Q: What surface does the binder cover on this thioredoxin family protein from Azovibrio restrictus?

Target: MDACSAPPRFRVFCLCAEWCATCREFQPLFERVAARHDQVDFHWVDVETHGDWADALDIETFPTLAVFQDELVLHYGPTYPKELVYVRTLETLLALDAEAARAYVDQDPQRLAWQQAADVEALRGYGRQLAAG

Starting nanobody: QVQLVESGGGLVQAGGSLRLSCAASGITISTANMGWYRQAPGKERELVAGINPDGSSTYYADSVKGRFTISRDNAKNTVYLQMNSLKPEDTAVYYCAALEEGLIAIRYWGQGTQVTVSS

In silico complex, binder last:
């Protein structure tokens, strides 16, 4: 039994470009789902207007979803703008406790690789900045 | 394989004009959003101008409105950026980009062309 602490905190980023029609169609769904999970931090990120840290992002598919539990990235990749797919993917991840989330990452070489990726670290830094402010 | 090839960059005096071209292959631009971005040294890349597939909607950054014009020639699979009244602060590498819409959207980049505006 590990003694730690506060329950895990989730942060969700949707990475998009302002002039992307697929993104604009997805945004209302992202916002409706965010309203149903008021304990989770959801952030819509326009990669065209977000400072020096966004230059580290090496993404060219939109929308791209990033889901964190504390510092652990659980998902980083494109998301289809379909309600059933998005909601089921997201809520499966949000149900993971800290032990389950760690096992989930450890089971997949891609998820392990994400933990060391420069663009994921840029998103972690942005998330920490939002929490401080 | 998608390629976007920019041309028309170079050195120009302030107040001058340049016309950039972006020739696309591997995609048909008539169904893509097309854009021009620029990146000056030490600055983030910024969207300068955009144009939707049929040309009915355009976007311009505030810093270039009234001076820059984006256009497309779908028959030649080419997009253009006319840059007038150039200023030293327009100095940057200019990149063409295509955003191919579908179930997800995919963005492709050109290699860039240098524009240098001397005072």
């Amino acid at each position: 039994m590990d003694a730690c602490s506060a329950p895990p905190r989730f942060r969700v980023f949707c990475l998009c470009a302002e002039w992307c029609a697929t993104c604009r169609e997805f945004q209302p769904l992202f916002e409706r789902v965010a309203a149903r999970h008021d304990q989770v931090d959801f952030h819509w990120v326009d990669v065209e207007t977000h400072g020096d840290w966004a230059d580290a992002l090496d993404i060219e598919t939109f929308p791209t979803l990033a889901v964190f539990q504390d510092e652990l990235v659980l998902h980083y990749g494109p998301t289809y703008p379909k309600e059933l797919v998005y909601v089921r993917t997201l809520e499966t991840l949000l149900a993971l406790d800290a032990e389950a989330a760690r096992a989930y990452v450890d089971q997949d070489p891609q998820r392990l690789a994400w933990q060391q990726a420069a663009d994921v670290e840029a998103l972690r830094g942005y998330g920490r900045q939002l929490a401080a402010g | 394989q998608v390629q976007l090839v920019e041309s028309g960059g170079g050195l120009v005096q302030a107040g001058g004009s340049l016309r950039l071209s972006c020739a696309a292959s591997g995609i048909t631009i008539s169904t893509a959003n097309m854009g021009w971005y620029r990146q000056a040294p030490g600055k983030e890349r910024e969207l300068v101008a955009g144009i939707n597939p049929d040309g009915s909607s355009t976007y311009y950054a505030d810093s270039v409105k009234g001076r820059f014009t984006i256009s497309r020639d779908n028959a030649k699979n080419t997009v253009y950026l006319q840059m007038n009244s150039l200023k030293p602060e327009d100095t940057a590498v200019y990149y063409c980009a295509a955003l191919e819409e579908g179930l997800i959207a995919i963005r492709y980049w050109g290699q860039g062309t240098q524009v240098t505006v001397s005072s």

A: It covers the target's W19–T22 stretch, acidic E48 and E60, and nearby T61, F62 and Y80, largely through CDR3. Numbering runs sequentially along each chain. All structures and binding changes here are computed, and none is confirmed by measurement.

Q: The first trial changes the binder with S57→R/E101→Y/L103→G, in CDR2 and CDR3. What happens?

A: It ranks far worse than the starting design, our reference. Originally, E101 hydrogen-bonds to target A21 and T22, L103 rests on target Y80, and S57 has no steady partner. The variant has no reliable pose, and no single substitution can be blamed.

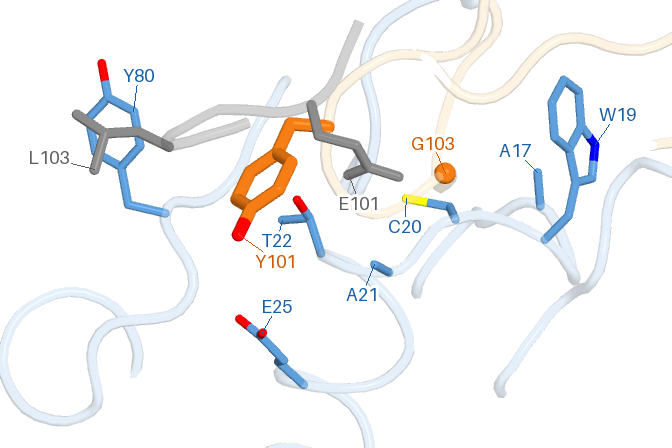
E101→Y/L103→G overlaid on the reference pose near target A21, T22 and Y80, with old side chains gray, new ones orange and target residues blue. Here and below, any dashes link polar atoms that lie close in one sampled model; the text follows the consensus of the predictions, so the two can differ.

Q: What about R107→H in CDR3?

A: It is predicted to be very harmful. R107 forms salt bridges with target E48 and E60, whereas the histidine variant cannot be placed confidently. Shorter and mostly neutral, histidine probably suits this acidic patch poorly.

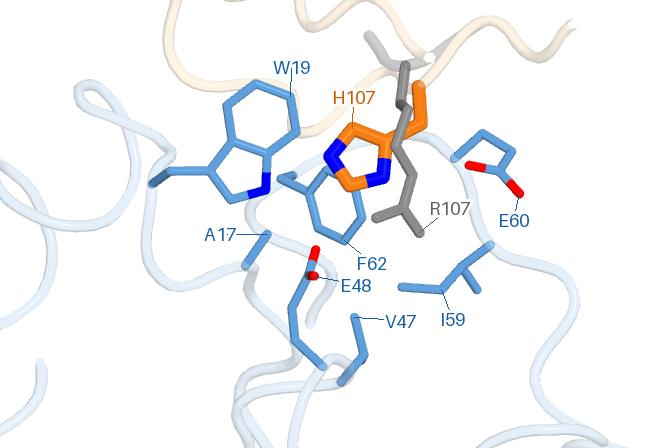
R107→H overlaid on the reference pose near target E48, E60 and F62.

Q: And N52→D/S57→R/L103→G/I106→T, across CDR2 and CDR3?

A: This ranks far better and becomes the reference. Positions 52 and 57 previously lacked steady contacts. Now D52 forms a salt bridge with target R24, and R57 lies against R24 despite their like charges. G103 gives up most packing on target Y80, while position 106 still only grazes the target. The new charge pair may contribute, but this trial cannot apportion credit.

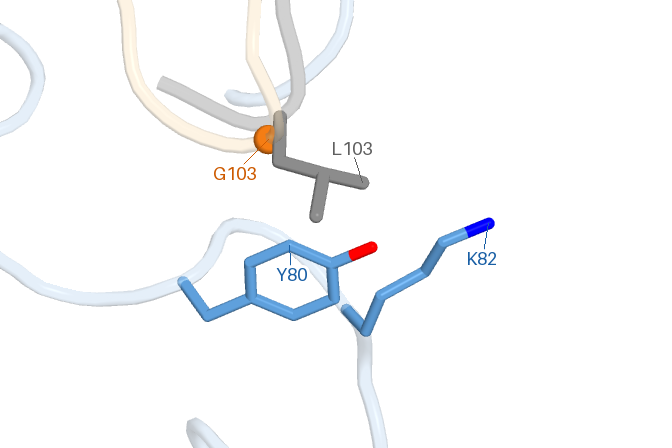
L103→G beside target Y80 and K82.

Q: How does T28→S/E101→Y/I104→M fare, in CDR1 and CDR3?

A: The set is computed to be favorable and is carried forward. Y101 packs against target A21 and E25 and hydrogen-bonds to E25, plausibly relieving repulsion between E101 and that acid. M104 covers the same target patch as isoleucine, T61 and P78–Y80, and position 28 remains without a steady contact.

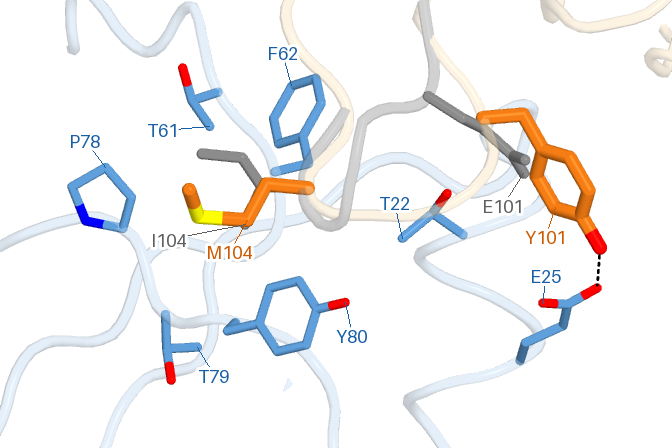
E101→Y/I104→M near target T22, E25, T61 and Y80.

Q: Suppose three positions revert, with D52→N/Y101→E/M104→I?

A: The design ranks far worse. N52 loses the salt bridge to target R24, and I104 loses contact with target T79. E101 hydrogen-bonds to target A21 and T22, but the set still falls short.

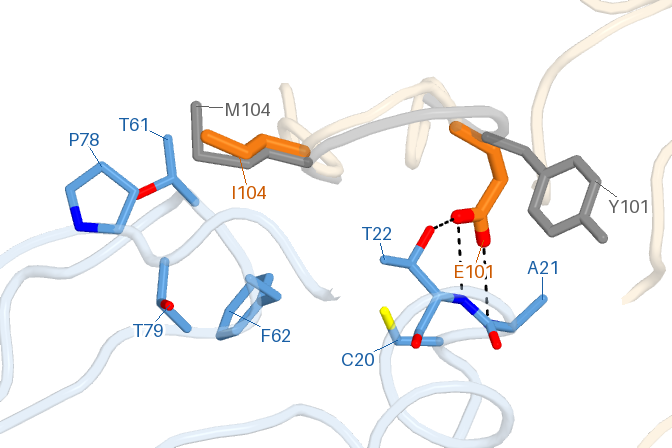
Y101→E/M104→I near target A21, T22, T61 and T79.

Q: What comes of R57→S/Y59→F/G103→T/R107→H, in CDR2 and CDR3?

A: It is computed to be strongly unfavorable. In the reference, R57 pairs with target E18, Y59 leans on target W19, G103 has only glancing contacts, and R107 bridges target E48 and E60. No dependable pose emerges for the variant. R107→H could suffice to explain that, given its effect alone.

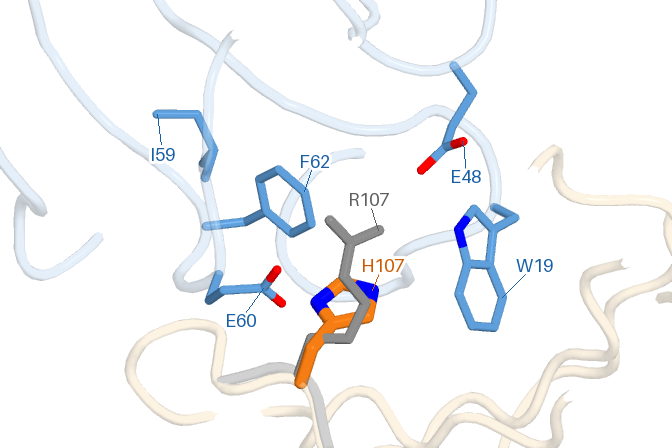
R107→H overlaid on the reference pose near target E48, E60 and F62.

Q: And D52→S alone?

A: The prediction is that it is very harmful. Serine cannot supply aspartate's salt bridge to target R24, and the pose becomes uncertain, suggesting that the charge matters.

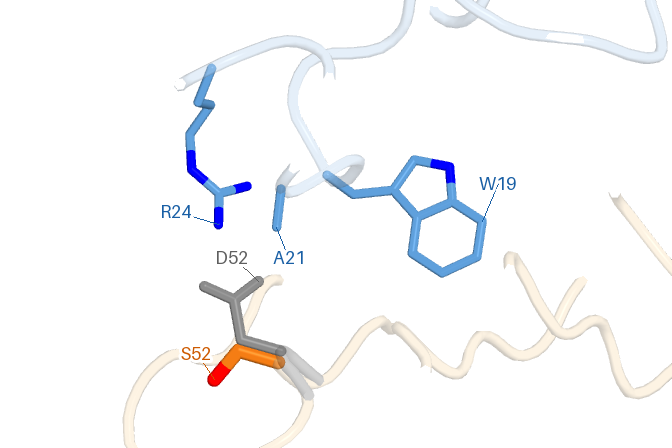
D52→S overlaid on the reference pose near target W19, A21 and R24.

Q: What does N33→S do in CDR1?

A: It ranks better, giving a new reference. N33 hydrogen-bonds to the backbone of target W19 and A21, while S33 simply sits against W19. Meanwhile, binder Y101 gains a hydrogen bond to the A21 backbone and packing on target T22. The smaller side chain may let neighbors settle better.

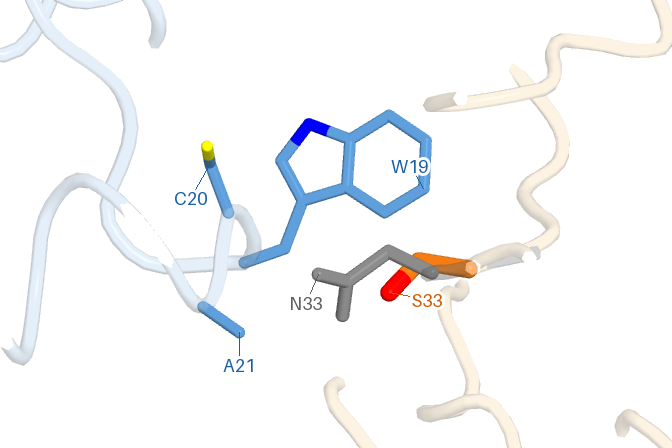
N33→S beside target W19, C20 and A21.

Q: How about Y59→T in CDR2?

A: It is predicted to be harmless, ranking about the same, so the reference stands. Y59 has no steady contact in this reference and threonine only brushes target W19, so little seems at stake.

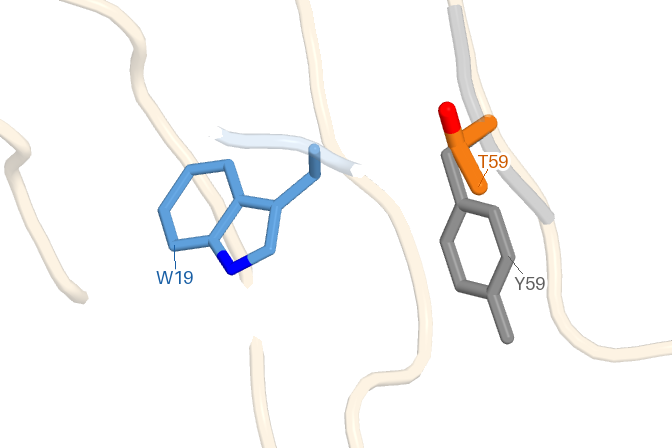
Y59→T beside target W19.

Q: What follows from Y101→S?

A: A much worse ranking. Tyrosine packs against target A21 and T22 and hydrogen-bonds to the A21 backbone, whereas serine hardly reaches T22. Binder S33 gains hydrogen bonds to the target backbone, but these apparently cannot replace the ring's contacts.

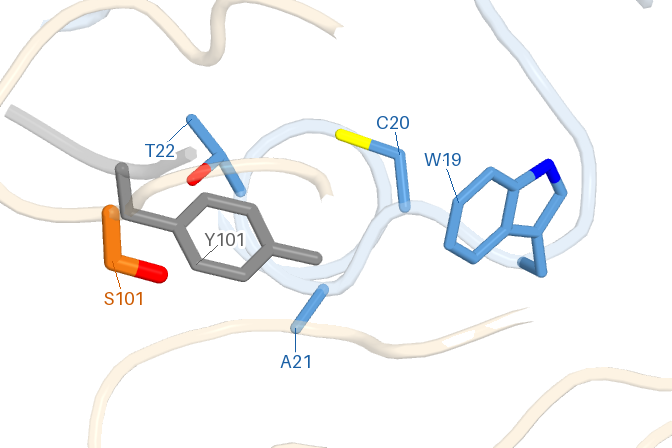
Y101→S near target A21 and T22.

Q: And D52→L?

A: It is computed to be highly unfavorable. Leucine loses the salt bridge to target R24 and merely skims target W19 and A21. As with serine, the missing negative charge is the likely cause.

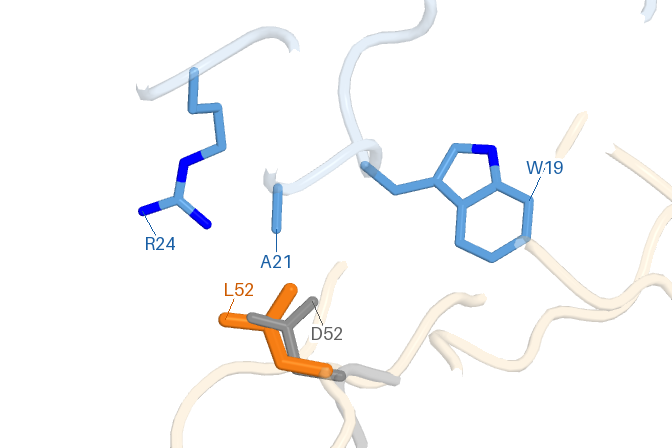
D52→L near target W19, A21 and R24.

Q: What about M34→Y/A105→I/T106→K, in CDR1 and CDR3?

A: Together they rank far worse. In the reference, A105 shares a backbone hydrogen bond with target F62, while M34 and T106 scarcely meet the target. The variant lacks a trustworthy pose, so the contacts cannot identify a cause.

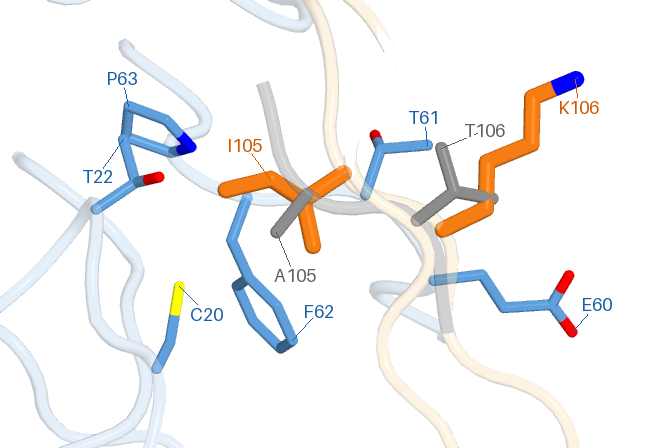
A105→I/T106→K overlaid on the reference pose near target E60, T61 and F62.

Q: How does R107→K compare?

A: It is predicted to be very harmful. Lysine keeps the salt bridge to target E48 and the backbone bond to target E60, but loses the hydrogen bond to target I59's backbone. Charge alone seems insufficient, perhaps because arginine's broad tip can bond in several directions.

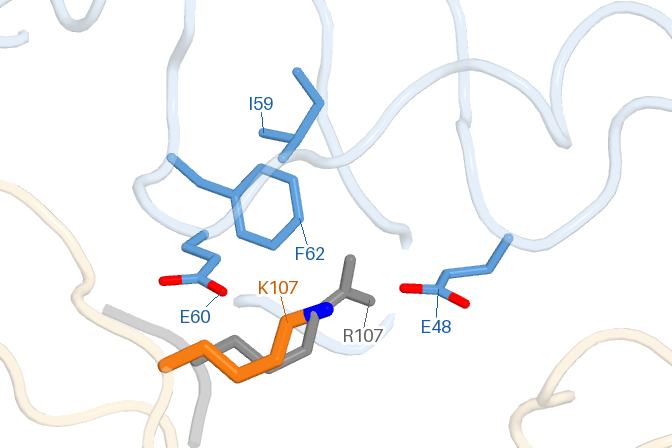
R107→K near target E48, I59, E60 and F62.

Q: And G35→F/R57→K/A97→V, one in each CDR?

A: This trial ranks much worse. F35 presses on target W19, which glycine barely met, but binder S33, Y37 and position 97 lose their packing there. K57 also drops arginine's contacts with target E18 and R24. Crowding around W19 and the lost salt bridge may both contribute.

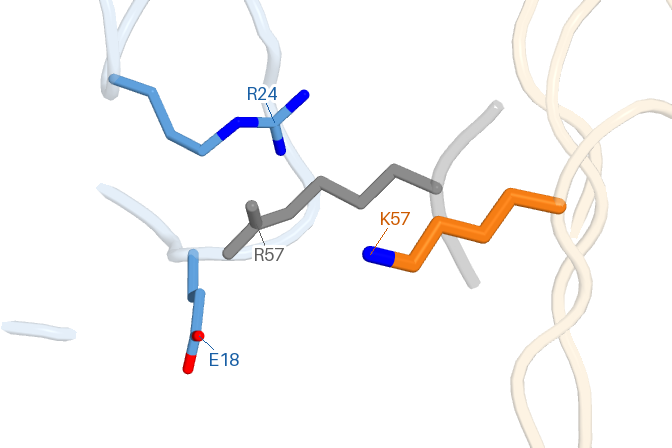
R57→K near target E18 and R24.

Q: What happens with R57→T/M104→F/T106→Y?

A: The combination is computed to be strongly unfavorable. T57 loses the contacts with target E18 and R24, F104 loses target T79, and Y106 packs on target T61, which threonine only grazed. The whole pose shifts, obscuring each substitution's share.

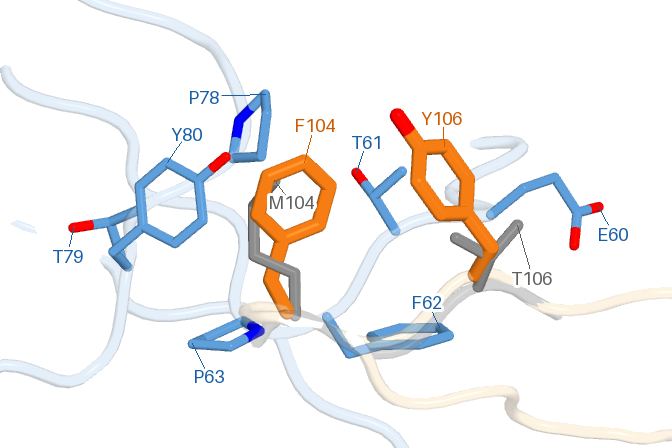
M104→F/T106→Y near target T61, P78, T79 and Y80.

Q: Which design is best overall?

A: The one carrying T28→S/N33→S/N52→D/S57→R/E101→Y/L103→G/I104→M/I106→T. It ranks far better than the start, and its modelled interface is confident.

Its sequence: QVQLVESGGGLVQAGGSLRLSCAASGISISTASMGWYRQAPGKERELVAGIDPDGSRTYYADSVKGRFTISRDNAKNTVYLQMNSLKPEDTAVYYCAALEYGGMATRYWGQGTQVTVSS

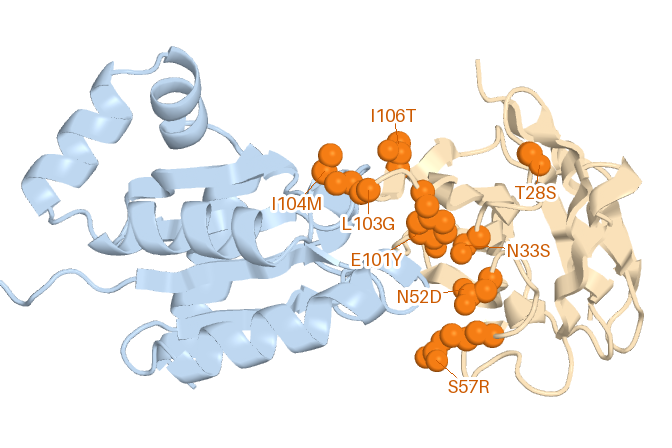
The final complex, target pale blue and binder pale orange, with side chains that differ from the start as orange spheres.

Q: What does this target want from a binder?

A: The predictions favor arginine at binder position 107 for target E48 and the I59–E60 backbone, aspartate at 52 for target R24, and tyrosine at 101 over target A21 and T22. They also favor a small serine at 33 beside target W19, which binder Y37, L47, A97 and L99 help enclose.

R57 facing target E18 and M104 on target T61 and P78–Y80 belong to the best design, though neither is tested alone. Binder A105 adds a backbone bond to target F62, and position 59 tolerates threonine.

The predictions argue against histidine or lysine at 107, a neutral residue at 52 and serine at 101. Less certainly, they also disfavor added bulk around target W19 or at binder positions 104–106.